The target was an Hpt domain-containing protein from a Chloroflexota bacterium, possibly a single domain of it, with the sequence: MENSNDDTRGEIIVRLDPLIQDIVIDFLQHRRENASAISDAIETSDFETVGDIGHDIEGTAGAFGFSEMGLIGRSLQQAAHESSLVDIRTLAEELTSYLDRLRIVYE

Its binding site spanned helices and adjoining loop and strand residues, combining hydrophobic side chains, aspartates and a stretch rich in glycine and alanine. The starting binder was a nanobody: QVQLQESGGGLVQAGGSLRLSCAASGSVSGSSLTTWYRQAPGKQREWVATMLGDRILKYASSVEGRFTLSRDNAKNTVYLQMNSLKPEDTAVYYCNLLRGGTSYWGQGTQVTVSS

All structures and outcomes here were computed, not measured, and real binding may differ. Residues are numbered sequentially along each chain, not by an antibody scheme.

Initially, binder Leu33 (CDR1), Tyr37 (framework), Thr50 and Leu52 (CDR2) and Leu98 (CDR3) covered target Leu16, Leu19, Ile23, Phe27, Thr60, Ala63 and Phe64. Binder Arg55 formed a salt bridge with target Asp56, while binder Ser31, Gly100 and Gly101 hydrogen-bonded to the target backbone.

Mutant 1 changed binder Ser32 to Val and Arg99 to Ser, and was expected to enhance affinity. Position 32 in CDR1 only grazed target Ala63, and position 99 in CDR3 only grazed target Gly62 and Ala63, both before and after. These contacts did not explain the gain, and neither substitution could be credited alone. Both were carried forward as the running best.

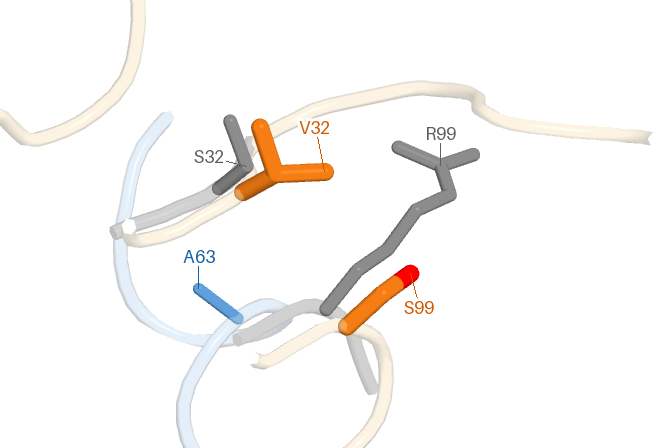
Ser32 to Val and Arg99 to Ser with target Ala63; old side chains are gray, new ones orange and target residues blue. Dashes in these pictures mark polar contacts in a single prediction; the description keeps to bonds found in a majority of the models.

In mutant 2, binder Val28 to Ile left predicted affinity about the same. Neither side chain at this CDR1 position made a lasting target contact, although elsewhere binder Arg45 lost its contact with target Leu19. The running best kept Val28.

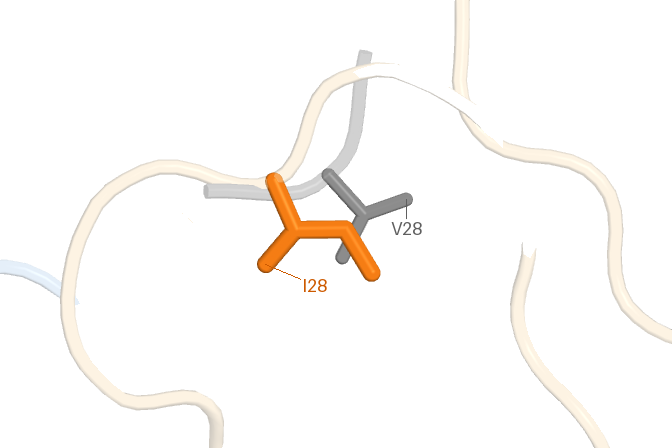
Val28 to Ile, with no target residue close enough to draw.

Mutant 3 paired binder Thr35 to Ile with Arg55 to Lys and was expected to reduce affinity. Ile35 rested against target Ile20, which threonine had only brushed, but Lys55 lost the salt bridge to target Asp56. Lysine keeps the charge but lacks arginine's reach and broad guanidinium group. That loss may have outweighed the added packing, though the two effects were not separated. Neither substitution was kept.

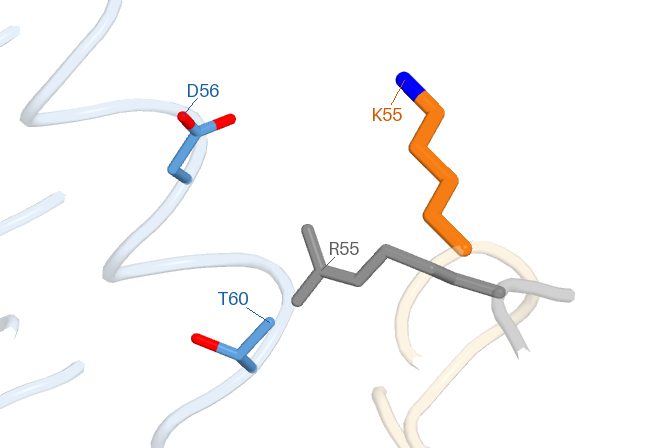
Arg55 to Lys with target Asp56 and Thr60.

Binder Ile56 to Pro, mutant 4, was expected to leave affinity essentially unchanged. Neither residue steadily engaged the target, and CDR2 apparently tolerated proline's restricted backbone here. Ile56 remained.

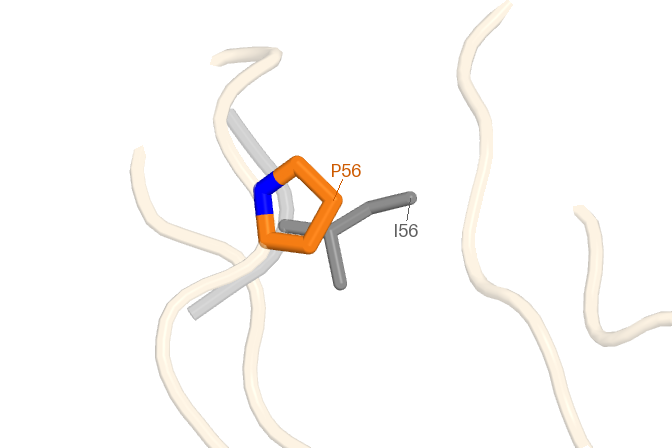
Ile56 to Pro, with no target residue near enough to show.

Mutant 5, binder Leu98 to Trp, was expected to reduce affinity greatly and was discarded. Leucine had nestled against target Leu16, Ala63 and Phe64, whereas the mutant could not be placed reliably on the target. The indole ring was probably too large for this hydrophobic recess.

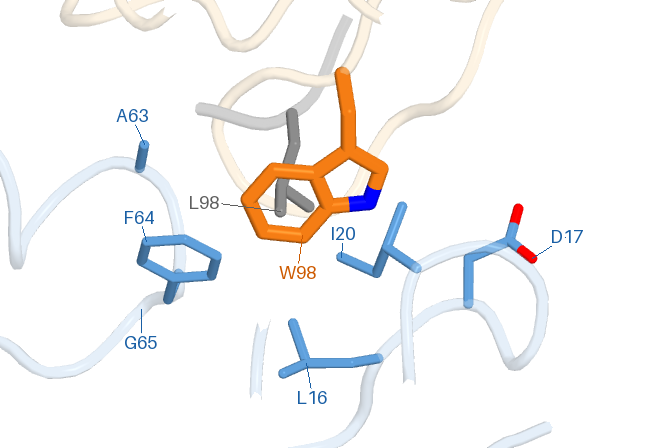
Leu98 to Trp with target Leu16, Asp17, Ile20, Ala63, Phe64 and Gly65.

For mutant 6, binder Arg55 to Lys with Leu98 to His, a large reduction in affinity was expected. Lys55 again failed to pair with target Asp56. His98 still met target Leu16 but exchanged Ala63 and Phe64 for Ile20, placing a polar ring among nonpolar groups. Either change could have contributed, and both were dropped.

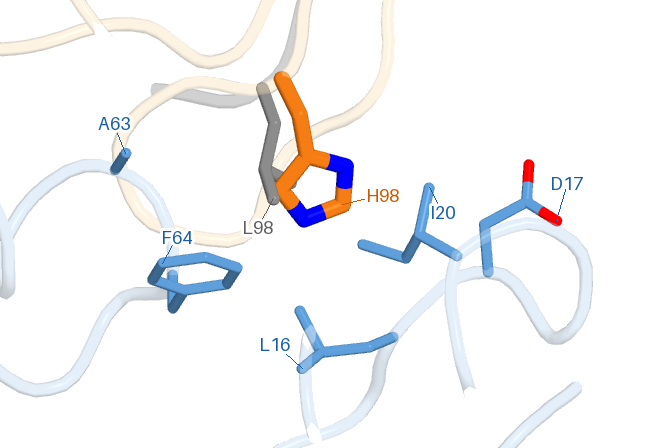
Leu98 to His with target Leu16, Asp17, Ile20, Ala63 and Phe64.

Mutant 7 changed binder Gly101 to Leu, which was expected to reduce affinity sharply. This CDR3 glycine had made a main-chain hydrogen bond with target Ala63, and with leucine no dependable binding arrangement emerged. Such a close approach of two backbones probably left little room for a side chain. Gly101 stayed.

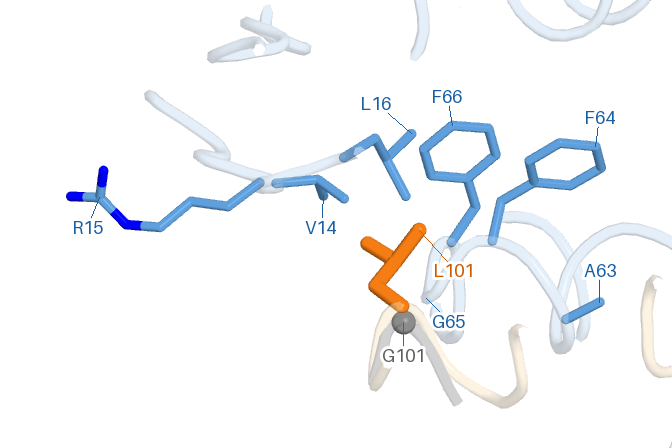
Gly101 to Leu, laid onto the earlier design's pose, with target Val14, Arg15, Leu16, Ala63, Phe64, Gly65 and Phe66.

In mutant 8, binder Ser103 to Asn was expected to enhance affinity. Neither residue at this CDR3 position touched the target consistently, so the contacts offered no explanation. Asn103 joined the running best.

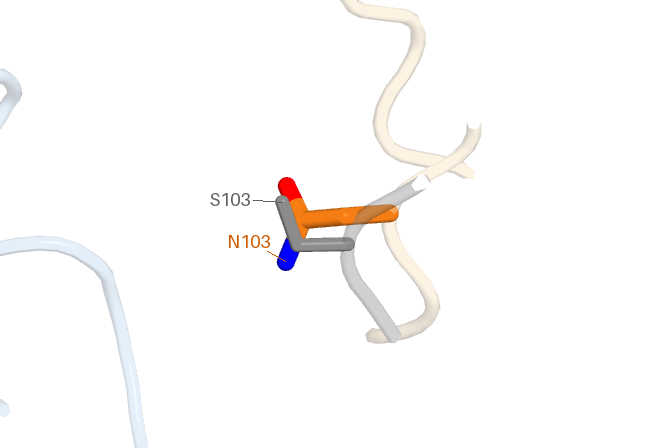
Ser103 to Asn, with no target residue within drawing distance.

Mutant 9, binder Leu33 to Ser, was expected to reduce affinity and was not retained. Leucine had lain against target Ile23 and Phe64, whereas serine merely skimmed Ala63. Binder Leu52 also lost target Phe27 and Thr60, and binder Leu57 lost target Ile23. In exchange, binder Ser31 gained a hydrogen bond to the backbone of target Glu58 and packing against Gly62, and binder Lys58 formed a salt bridge with target Asp26. These mostly polar gains apparently could not replace the hydrophobic packing.

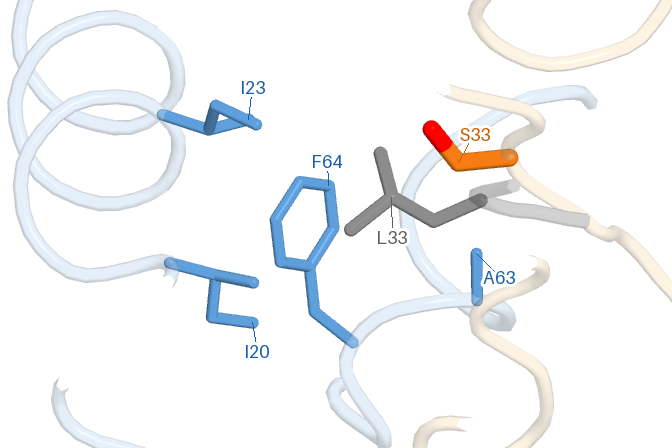
Leu33 to Ser with target Ile20, Ile23, Ala63 and Phe64.

With binder Gly53 to Asn, mutant 10 was expected to enhance affinity. Glycine had made no stable contact, but asparagine hydrogen-bonded from CDR2 to the backbone of target Gly59. Binder Ser31 gave up its own bond to Gly59 and gained bonds to the backbone of target Thr60 and Ala63. Small residues leave the main chain accessible in this stretch, so the wider network plausibly explained the gain. Asn53 entered the running best.

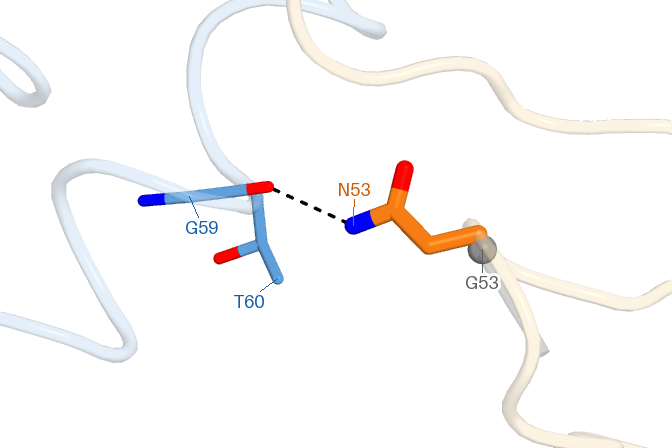
Gly53 to Asn with target Gly59 and Thr60.

Binder Leu57 to Ile, mutant 11, was expected to reduce affinity. Both isomers leaned on target Ile23, so the contacts did not account for the difference, although branching nearer the backbone may have fitted CDR2 less well. Leu57 was kept.

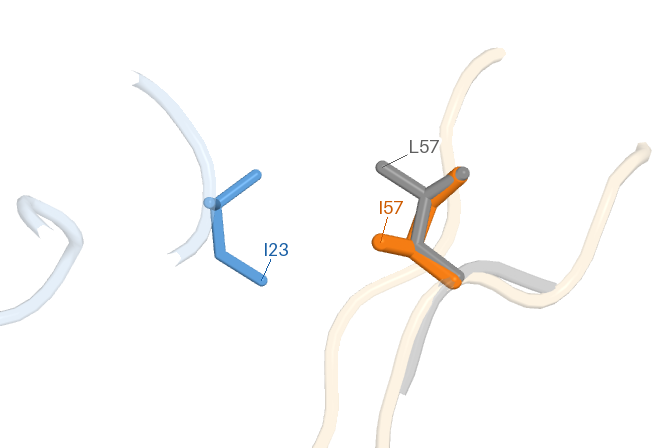
Leu57 to Ile with target Ile23.

Mutant 12 combined binder Ser31 to Asp with Gly101 to Ala and was expected to reduce affinity substantially. Asp31 kept serine's packing and backbone hydrogen bond at target Thr60 and added packing against Gly59 and Ala63, but lost the hydrogen bond to Ala63. Ala101 preserved its own main-chain bond to that residue. A carboxylate unable to donate hydrogen bonds, a crowding methyl group, or both may have been responsible. The pair was set aside.

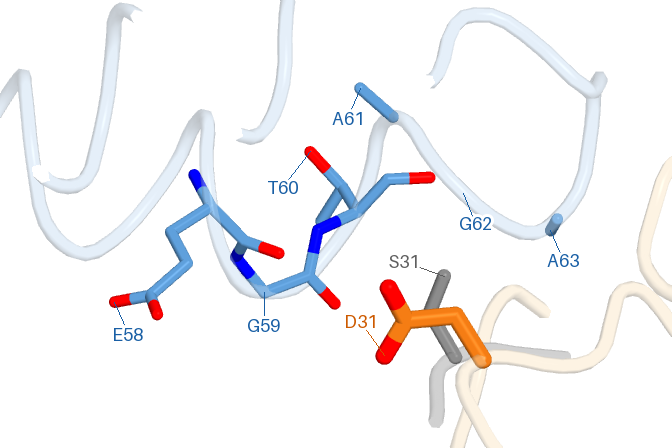
Ser31 to Asp with target Glu58, Gly59, Thr60, Ala61, Gly62 and Ala63.

In mutant 13, binder Thr50 to Gln and Ser99 to Ile were together expected to reduce affinity greatly. Gln50 contacted target Ile23 as threonine had, while position 99 went from brushing target Gly62 and Ala63 to brushing Ala63 alone. Binder Ser31 shifted a hydrogen bond from the backbone of target Ala63 to that of Gly59. These modest changes did not explain so large a loss, and neither substitution was adopted.

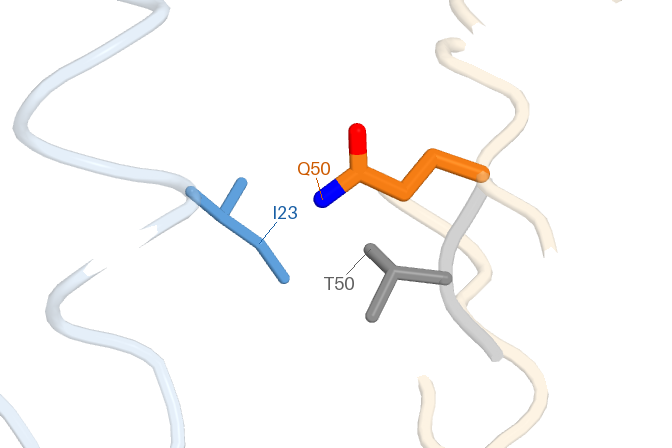
Thr50 to Gln with target Ile23.

For mutant 14, binder Gly101 to Ser, reduced affinity was expected. The main-chain bond to target Ala63 disappeared, and binder Leu98 lost its hold on target Leu16 and Phe64. Even a small side chain thus seemed to unsettle CDR3, and the running best kept glycine.

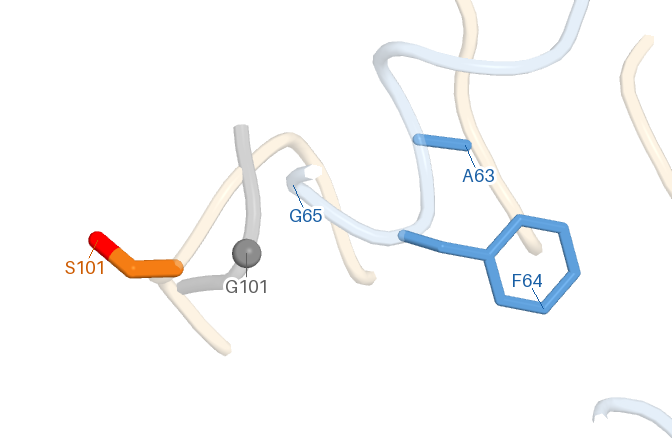
Gly101 to Ser with target Ala63, Phe64 and Gly65.

Mutant 15, binder Leu98 to Phe, was expected to reduce affinity sharply and was rejected. The ring retained contact with target Leu16 and Phe64 but not Ala63, and binder Gly100 and Gly101 both lost their main-chain bonds to Ala63. Hydrophobicity alone appeared insufficient, with the larger side chain probably holding the loop away from the target backbone.

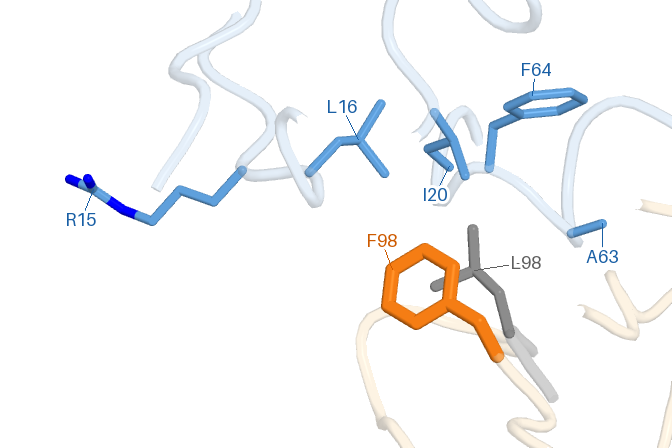
Leu98 to Phe with target Arg15, Leu16, Ile20, Ala63 and Phe64.

Mutant 16 changed binder Leu98 to Thr and Gly100 to Lys, and a large reduction in affinity was expected. Thr98 lost target Leu16 and Phe64 and scarcely reached Ala63, while Lys100 kept the main-chain bond to target Gly62 but lost that to Ala63. Threonine may have underfilled the recess and lysine may have constrained the loop, but their effects were not separated. Neither was kept.

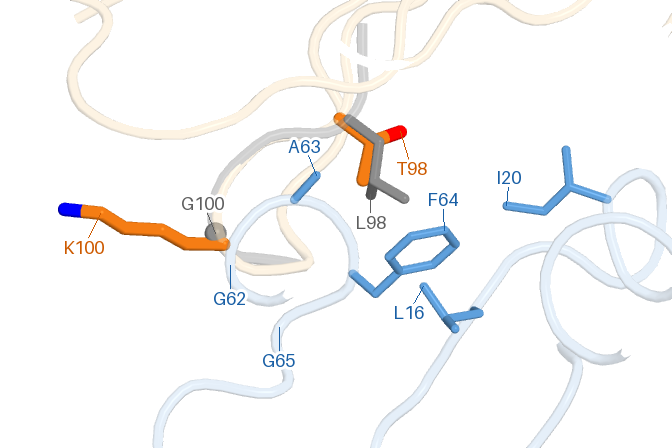
Leu98 to Thr and Gly100 to Lys with target Leu16, Ile20, Gly62, Ala63, Phe64 and Gly65.

The overall best was mutant 10, carrying Ser32 to Val, Gly53 to Asn, Arg99 to Ser and Ser103 to Asn. Its interface was modelled with confidence, and its predicted affinity was far above that of the starting nanobody. Its sequence was: QVQLQESGGGLVQAGGSLRLSCAASGSVSGSVLTTWYRQAPGKQREWVATMLNDRILKYASSVEGRFTLSRDNAKNTVYLQMNSLKPEDTAVYYCNLLSGGTNYWGQGTQVTVSS

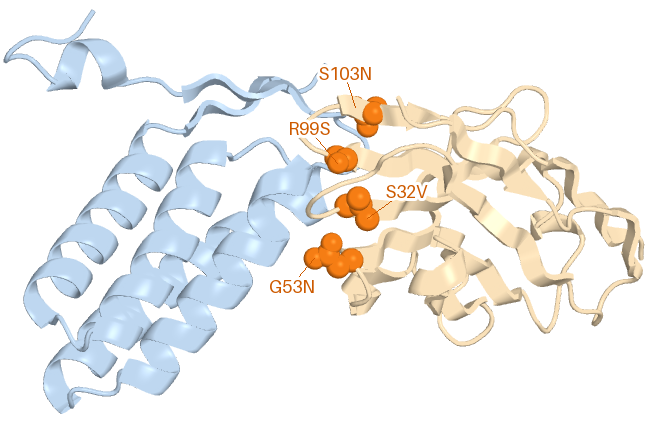
The final complex, with the target pale blue, the binder pale orange and side chains that differ from the start as orange spheres.

Overall, the predictions favored a binder that covered the target's hydrophobic patch while hydrogen-bonding to its backbone between Gly59 and Ala63. In CDR3, this meant leucine at binder position 98, against target Leu16, Ala63 and Phe64, and glycine at 101 and probably 100 for a close main-chain approach. Neutral polar side chains, binder Ser31 and Asn53, suited the accessible backbone, and arginine at 55 held target Asp56 where lysine did not. Binder Leu33, Thr50, Leu52, Leu57 and Lys58 covered target Ile23, Phe27, Thr60 and Phe64, while framework Tyr37 and Arg45 covered target Leu19. Binder Asn103 and the pair Val32 and Ser99 were also favored, for reasons the contacts did not reveal. The predictions argued against aromatic or polar replacements at 98, added side chains at 101, a small polar residue at 33 and even isoleucine at 57.